# Fitting a nanobody to a PadR family regulator

How does a binder accommodate positive charge and greasy surface side by side? This site on a bacterial PadR family transcriptional regulator mixes arginines, which need water or polar partners, with aromatic rings and leucines, which favor burial.

Target sequence: MAAVESDRLYGTLNLLVLQTLEQGRRHGLAILREIEAAATSLKIEEGALYPALHRLERDGCLEGEWGLSESRRRAKFYRLTDRGRQRLRGEVESWVDHTRAVAAVLGLELELAAGVSA

Starting nanobody: QVQLVESGGGMVQPGGSLRLSCAASGFTLSSYNPSWVRRAPGKGPEWVSTIIRSDNSISYADSVKGRFTISRDNAKNTLYLQMNSLKPEDTALYYCTADDNPYDFPDDDGDEYWGQGTQVTVSS

Predicted starting complex, target first:
């Protein structure tokens, strides 16, 4: 049903945000643009991204710092904490396990290169 | 016409105080996120402080916390920066800015206004 897909997407957003920030600190618009560039089939609304960033920051997974972007616009920059890196590893492992379980029920053969499964 | 006009800059000795003002015209300041940004000689711009329009929360750069206070008078459509315990490192051109971004990140399509700046010089 559409509600399951919507819940699935929002559950995946944290994973995508954390993965993007693994490579360095970014402001929110940069995070959004990098996710959409990496997965052109995804469209992420700013209204979904901001609550996800706020929740991850509240949970101690991100740290925020105000500053100016490259275009001299006010921006809040986010970086991963050690807790955030641990969260990312767990989220990747959970996603791989979930995907393999669904594939097994569907009779699909999937090959995933998940570092956490080694 | 939209305009931000800063005033209140000047020369002051270390440990002194100044109050900067920024008069906004052509728009309602409380509908925006007003900020102070400064540019020291030979350095890039540095964000100083912001009032977030959605919840009126206030944030400061670590370098000015405890010494600077941002405030707004909606009736006068004016932003202020009270600067106490001034240091030579605070010497800069201080800009008033305002953006209408509803979130914590830049909006390429949103409004952003800048004043021309007011000079603050802290020296013996």
């Amino acid at each position: 049903m559409a509600a399951v897909e919507s819940d699935r997407l929002y559950g995946t957003l944290n994973l995508l945000v954390l993965q993007t920030l693994e490579q360095g600190r970014r402001h929110g618009l940069a995070i959004l643009r990098e996710i959409e560039a990496a997965a052109t089939s995804l469209k992420i609304e700013e209204g979904a991204l901001y609550p996800a960033l706020h929740r991850l920051e509240r949970d101690g997974c991100l740290e925020g710092e105000w500053g100016l972007s490259e275009s001299r616009r006010r921006a809040k920059f986010y970086r991963l904490t050690d807790r955030g890196r641990q969260r990312l590893r767990g989220e990747v492992e959970s996603w791989v396990d979930h995907t393999r379980a669904v594939a097994a029920v569907l009779g699909l053969e999937l090959e995933l290169a998940a570092g956490v499964s080694a | 016409q939209v305009q931000l006009v800063e005033s209140g800059g000047g020369m002051v000795q270390p440990g002194g105080s100044l109050r900067l003002s920024c008069a906004a015209s052509g728009f309602t300041l409380s509908s925006y996120n007003p900020s102070w940004v400064r540019r020291a000689p030979g350095k890039g711009p540095e964000w100083v402080s912001t009032i977030i329009r959605s919840d009126n929360s206030i944030s400061y750069a670590d370098s000015v916390k405890g010494r600077f206070t941002i405030s707004r008078d909606n009736a006068k459509n004016t932003l202020y920066l009270q600067m106490n315990s001034l240091k030579p490192e605070d010497t800069a051109l201080y800009y008033c800015t305002a953006d209408d971004n509803p979130y914590d990140f830049p909006d390429d399509d949103g409004d952003e206004y800048w004043g021309q700046g007011t000079q603050v010089t802290v020296s013996s």

Every structure and every effect on binding here comes from computation rather than experiment. Residues are numbered sequentially along each chain, not by an antibody scheme, and belong to the binder unless marked as the target's. Each candidate is made from, and compared with, the best so far: the working design.

## Glutamate in place of Asp108

Problem: Asp108, in the CDR3 loop, forms a salt bridge with target Arg33. Suppose glutamate is introduced. What happens to binding?

Solution: It is predicted to improve, and this becomes the working design. Glu108 trades the bridge for a backbone hydrogen bond to target Arg73, while Asn101 gains one to target Arg74. The charge is unchanged, so the benefit may reflect how this particular loop settles.

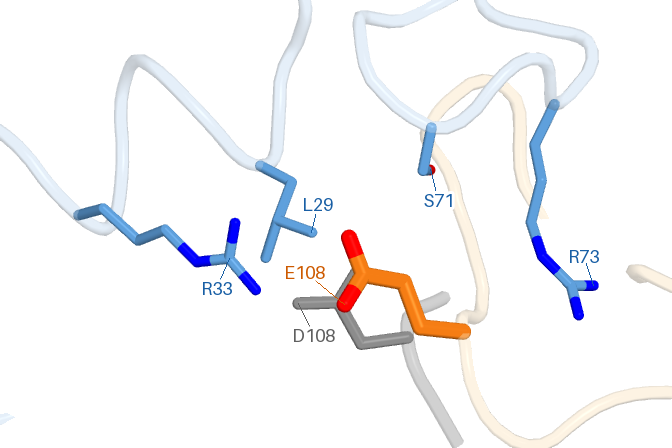
Glutamate (orange) in place of Asp108 (gray), with target Leu29, Arg33 and Arg73 (blue). The close-ups each come from a single predicted structure, whose polar contacts are dashed; the text follows the consensus of the predictions, so the two can differ.

## Phenylalanine in place of Ile52, leucine in place of Arg53, phenylalanine in place of Glu112

Problem: In CDR2, Ile52 rests against target Trp66 and Arg53 has no lasting contact. In CDR3, Glu112 pairs with target Arg73. Might these changes make a weaker binder?

Solution: Yes, a far weaker one is predicted, so they are dropped. No reliable bound structure emerges to show why.

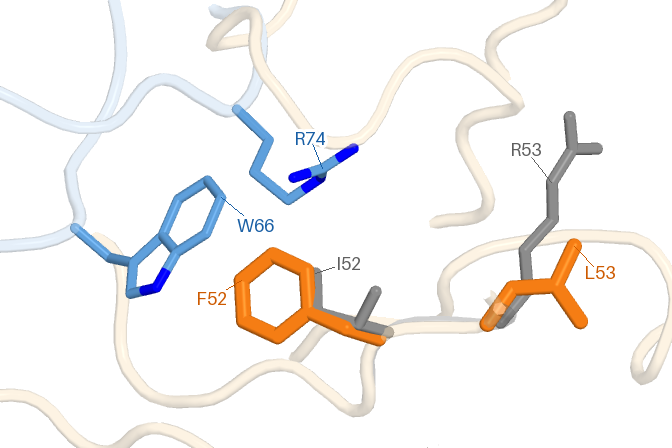
Phenylalanine and leucine in place of Ile52 and Arg53, overlaid on the earlier complex with target Trp66 and Arg74.

## Tryptophan in place of Ile52, aspartate in place of Glu108, glutamine in place of Glu112

Problem: Ile52 touches target Trp66, and both glutamates engage target Arg73. Is this candidate a weaker or stronger partner?

Solution: Much weaker, by prediction, and it is set aside. Its placement is uncertain. A bulky ring at 52 may crowd the interface, but that change is not tested alone.

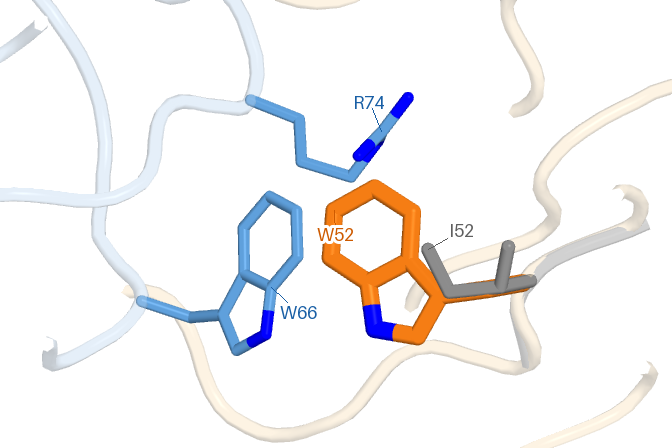
Tryptophan in place of Ile52, overlaid on the earlier complex with target Trp66 and Arg74.

## Isoleucine in place of Ser54, serine in place of Asn101, histidine in place of Glu112

Problem: Ser54 in CDR2 has no regular target partner, Asn101 makes a backbone hydrogen bond to target Arg74, and Glu112 bridges to target Arg73. What should these changes do to binding, if anything?

Solution: They are expected to strengthen it greatly, and all three are kept. Ile54 makes no consistent contact, Ser101 grazes target Arg74, and His112 lies against target Arg73 without the bridge. Tyr103 gains contacts with target Glu46, Gly47 and Arg74, suggesting a better seated CDR3, though no single change can take credit.

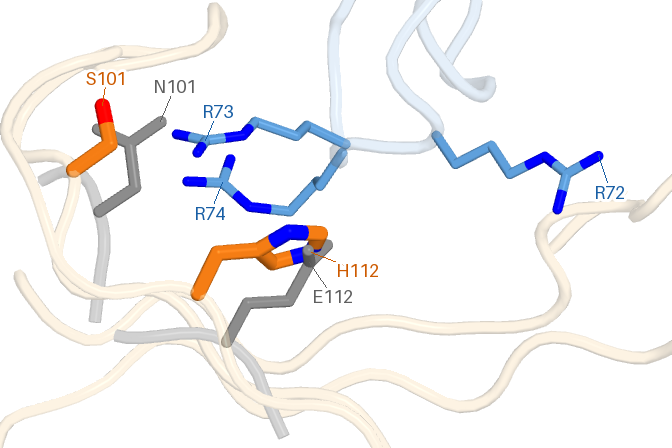
Histidine and serine in place of Glu112 and Asn101, with target Arg72, Arg73 and Arg74.

## Alanine in place of Glu108, glutamate in place of His112

Problem: Glu108 now touches target Leu29 and bridges to target Arg33, while His112 meets target Arg73. Suppose both are replaced. What follows?

Solution: Predicted binding weakens sharply, and the working design stands. Glu112 restores its salt bridge, but Ala108 only brushes target Arg73. Losing the acid at 108 may outweigh that gain, although losing histidine could also matter.

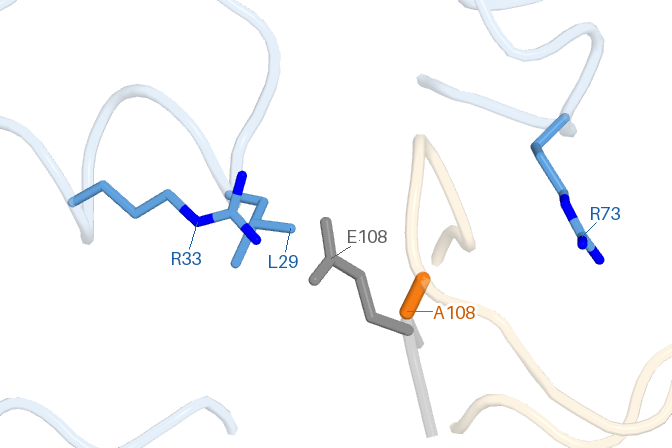
Alanine in place of Glu108, with target Leu29, Arg33 and Arg73.

## Arginine in place of Ser59, glutamate in place of Ser101, tyrosine in place of Phe105

Problem: Ser59 in CDR2 hydrogen-bonds to target Trp66, and Ser101 skims target Arg74. Phe105 in CDR3 nestles among target Gly28, Leu29, Glu46 and Tyr50. Do these changes weaken the binder?

Solution: Yes, greatly in the model, so none stays. Tyr105 hydrogen-bonds to target Glu46 but leaves target Tyr50, Arg59 loses serine's hydrogen bond, and Glu101 scarcely reaches the target's arginines. Either lost contact could contribute.

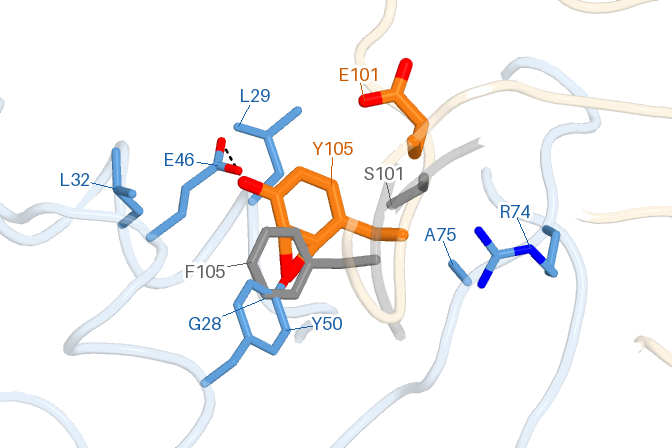
Tyrosine and glutamate in place of Phe105 and Ser101, with target Leu29, Glu46, Tyr50 and Arg74.

## Histidine in place of Ser35, leucine in place of Pro102

Problem: Ser35 in CDR1 just reaches target Arg74, as Pro102 in CDR3 does target Tyr50. Is this candidate weaker or stronger?

Solution: Far weaker, as computed, and it is discarded. His35 presses against target Arg74, while Leu102 finds no stable contact. That explains little, though proline's rigidity may help shape the loop.

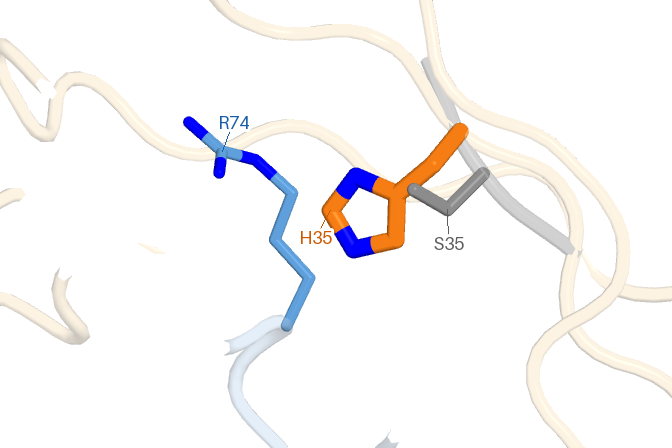
Histidine in place of Ser35, with target Arg74.

## Tryptophan in place of Phe105

Problem: Phe105 sits among target Gly28, Leu29, Glu46 and Tyr50. What would you expect from tryptophan?

Solution: Little change in predicted binding, so phenylalanine stays. Trp105 keeps those neighbors, adds target His27, Leu49 and Leu53, and hydrogen-bonds to target Glu46. Packing lost by Asp104 and Pro106 may offset these gains.

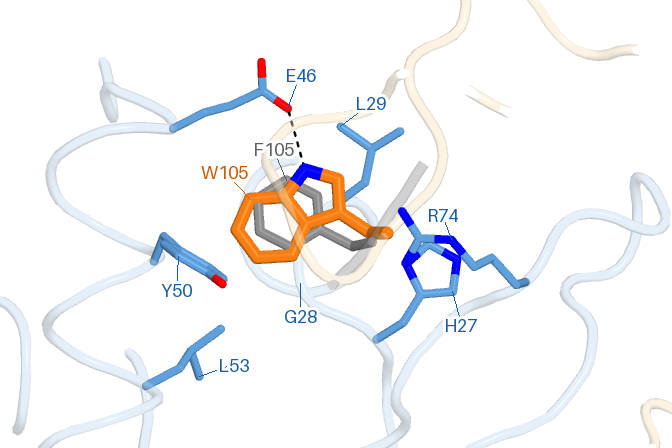
Tryptophan in place of Phe105, with target His27, Leu29, Glu46, Tyr50 and Leu53.

## Alanine in place of Thr50, phenylalanine in place of Tyr103, glutamine in place of His112

Problem: Thr50 in CDR2 contacts target Arg74, Tyr103 covers target Glu46, Gly47 and Tyr50, and His112 meets target Arg73. Suppose all three change. How does binding fare?

Solution: It is predicted to fall steeply, and the changes are dropped. Gln112 adds hydrogen bonds, but Ala50 hardly reaches target Arg74, and Phe103 retains only its backbone bond to that arginine. Lost packing is a plausible cause.

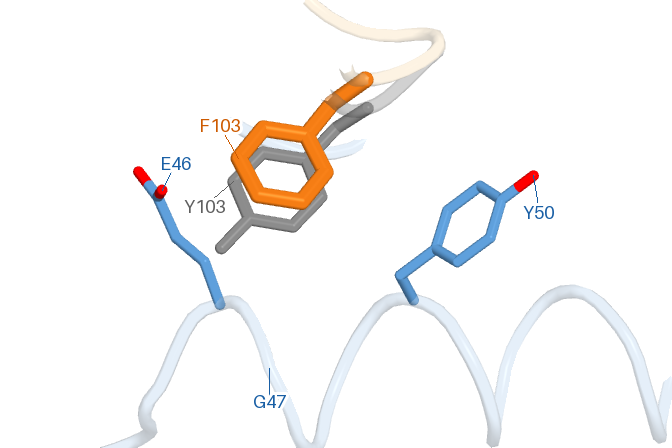
Phenylalanine in place of Tyr103, with target Glu46, Gly47 and Tyr50.

## Aspartate in place of Ser59, tyrosine in place of Asp104

Problem: Ser59 bonds to target Trp66. Asp104 in CDR3 touches target Tyr50 and Trp66, pairs backbones with target Lys76 and hydrogen-bonds to target Tyr78. Might this candidate be weaker?

Solution: Yes, far weaker by prediction, and it is rejected. No dependable arrangement is found. Tyrosine may be too large for aspartate's niche, though the change at 59 could share the blame.

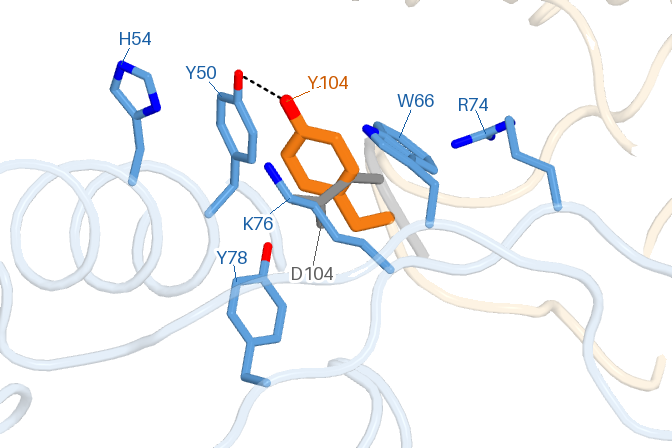
Tyrosine in place of Asp104, with target Tyr50, Trp66, Lys76 and Tyr78.

## Isoleucine in place of Phe105

Problem: Phe105 spans the target's helical residues Gly28, Leu29, Glu46 and Tyr50. Does isoleucine make a weaker or stronger partner?

Solution: A much weaker one, the model indicates, so phenylalanine remains. Ile105 reaches only target Tyr50. Greasiness alone seems insufficient without a ring's breadth.

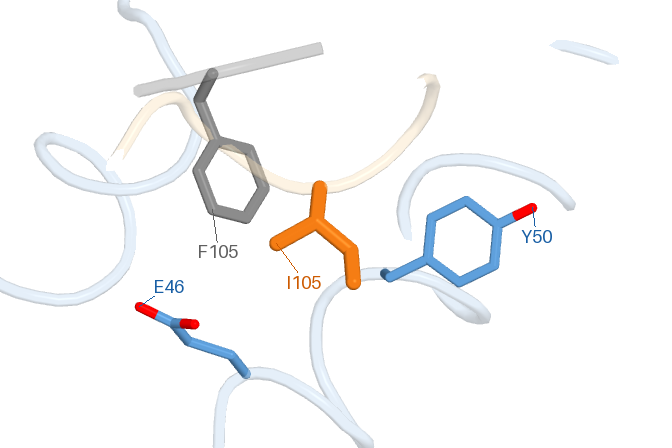
Isoleucine in place of Phe105, the earlier binder overlaid on the new complex, with target Glu46 and Tyr50.

## Methionine in place of Ile52, leucine in place of Arg53

Problem: Ile52 touches target Trp66, while Arg53 lacks a regular partner. What effect would you expect, if any?

Solution: Stronger binding is predicted, and both changes join the working design. Met52 contacts target Trp66 and Arg74, while Leu53 stays unengaged. Methionine's flexible reach may help, as may shedding a positive charge when facing an arginine-rich site.

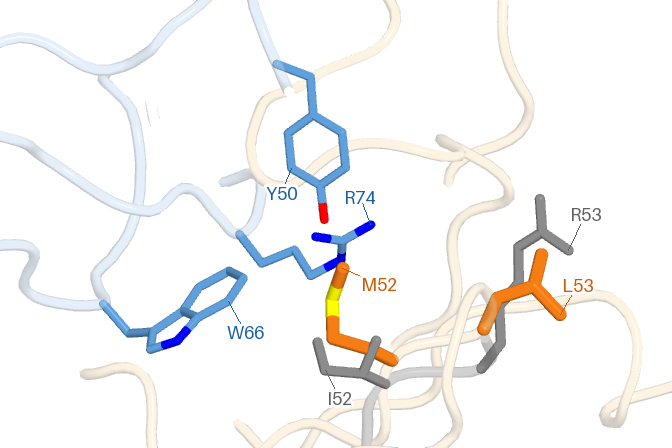
Methionine and leucine in place of Ile52 and Arg53, with target Tyr50, Trp66 and Arg74.

## Aspartate in place of Glu108

Problem: Glu108 contacts target Leu29 and bridges to target Arg33. Suppose aspartate returns. What happens?

Solution: Computed binding hardly moves, and glutamate stays. Asp108 gives up the leucine contact but keeps the bridge, suggesting that charge now matters more than length.

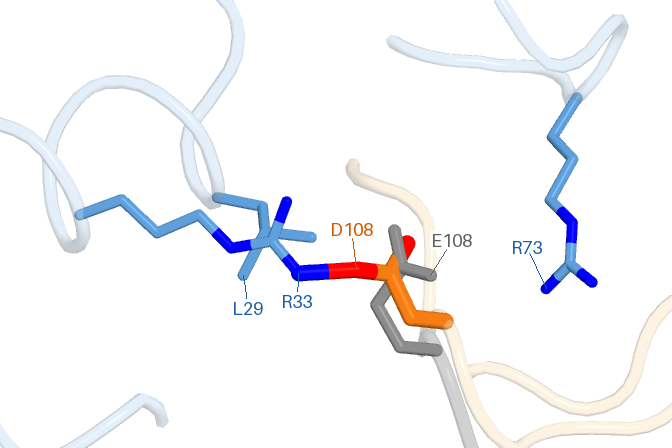
Aspartate in place of Glu108, with target Leu29, Arg33 and Arg73.

## Leucine in place of Tyr103

Problem: Tyr103 lies across target Glu46, Gly47 and Tyr50. Does leucine make a weaker binder?

Solution: Yes, the predicted loss is large, and tyrosine is retained. Leu103 keeps target Tyr50 and the backbone bond to target Arg74, but is probably too short to cover the rest.

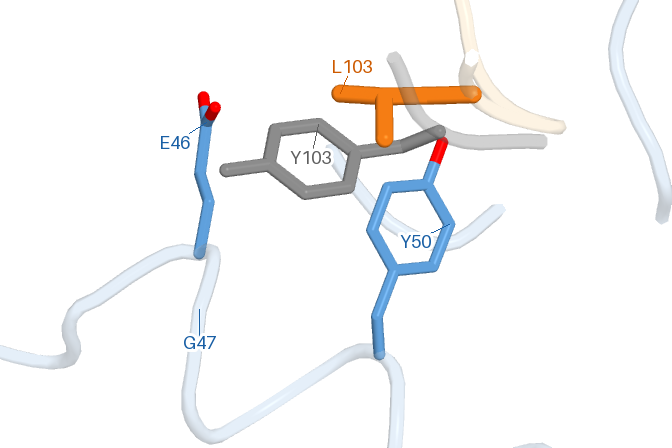
Leucine in place of Tyr103, with target Glu46, Gly47 and Tyr50.

## Glutamate in place of Asp99, isoleucine in place of Phe105, tryptophan in place of His112

Problem: Asp99 in CDR3 bridges to target Arg74, Phe105 lies between target Leu29 and Tyr50, and His112 now hydrogen-bonds to target Arg73. Is this candidate weaker or stronger?

Solution: Far weaker, as modelled, and it is abandoned. It cannot be placed reliably. Ile105, already costly alone, is a likely contributor.

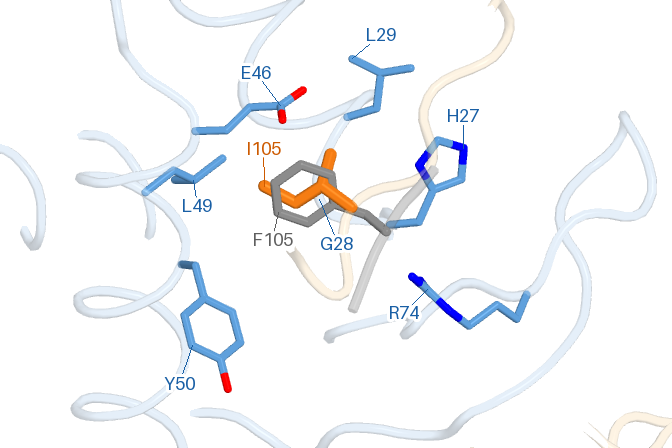
Isoleucine in place of Phe105, with target Gly28, Leu29, Glu46 and Tyr50.

## Methionine in place of Asn33 and Ser101, histidine in place of Tyr103

Problem: Asn33 in CDR1 touches target Arg74, to which Ser101 and Tyr103 now both make backbone bonds. Tyr103 also covers target Glu46, Gly47 and Tyr50. What would you expect of these changes?

Solution: Predicted binding drops greatly, so none is kept. Without a trustworthy complex, disruption around target Arg74 is only a guess.

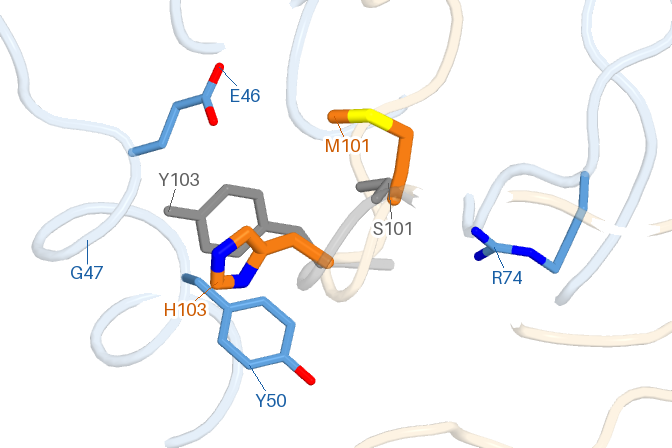
Histidine and methionine in place of Tyr103 and Ser101, with target Glu46, Gly47, Tyr50 and Arg74.

## Asparagine in place of Ser101, tryptophan in place of Phe105

Problem: Ser101 bonds to target Arg74, and Phe105 contacts target Gly28, Leu29, Glu46 and Tyr50. Suppose both grow. What happens to binding?

Solution: It is predicted to stay about level, and the working design stands. Asn101 preserves the backbone bond. Trp105 again reaches further, but Pro106 and Glu108 lose target Leu29, perhaps cancelling the benefit.

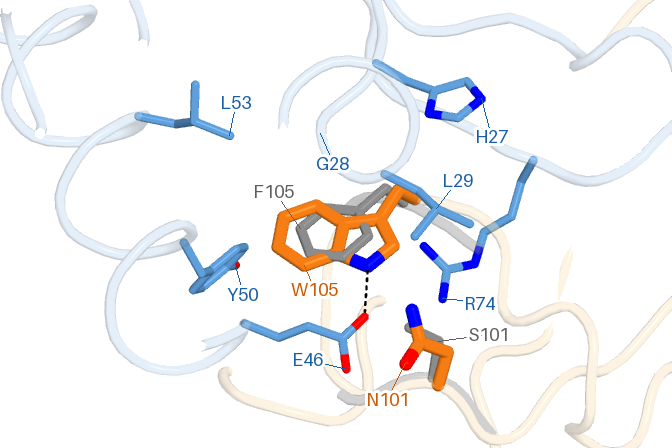
Tryptophan and asparagine in place of Phe105 and Ser101, with target Leu29, Glu46, Tyr50 and Arg74.

## What does this target want?

The best design carries Met52, Leu53, Ile54, Ser101, Glu108 and His112. It is predicted to bind far better than the starting nanobody, with a confidently modelled interface.

Final sequence: QVQLVESGGGMVQPGGSLRLSCAASGFTLSSYNPSWVRRAPGKGPEWVSTIMLIDNSISYADSVKGRFTISRDNAKNTLYLQMNSLKPEDTALYYCTADDSPYDFPDEDGDHYWGQGTQVTVSS

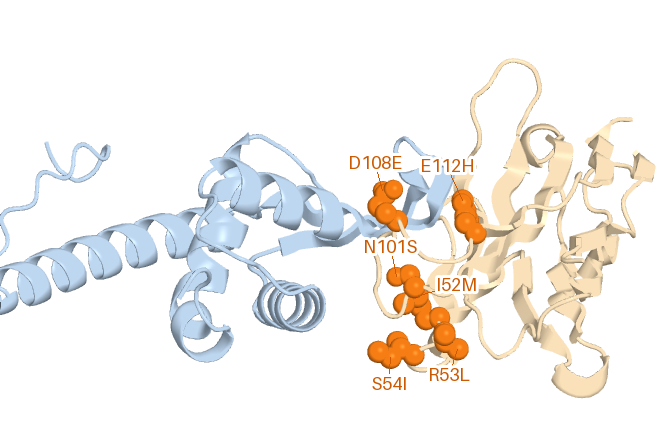
The final complex, with the target pale blue, the binder pale orange and the changed side chains as orange spheres.

The predictions favor a CDR3 that lays broad rings against the target's helices: tyrosine at 103 and phenylalanine or tryptophan at 105. Between them, Asp104 pairs with a target strand. Asp99 and an acid at 108 balance target Arg74 and Arg33, while target Arg73 accepts histidine at 112 without a salt bridge. Outside CDR3, the favored design sets flexible Met52 and small, polar Ser59 against target Trp66. Framework Val37, Pro45 and Trp47, never varied, cover target Leu68.

The predictions argue most directly against leucine at 103 and isoleucine at 105. Aromatics at 52, bulk at 104 and loss of the acid at 108 also look unfavorable, though each appears only alongside other changes.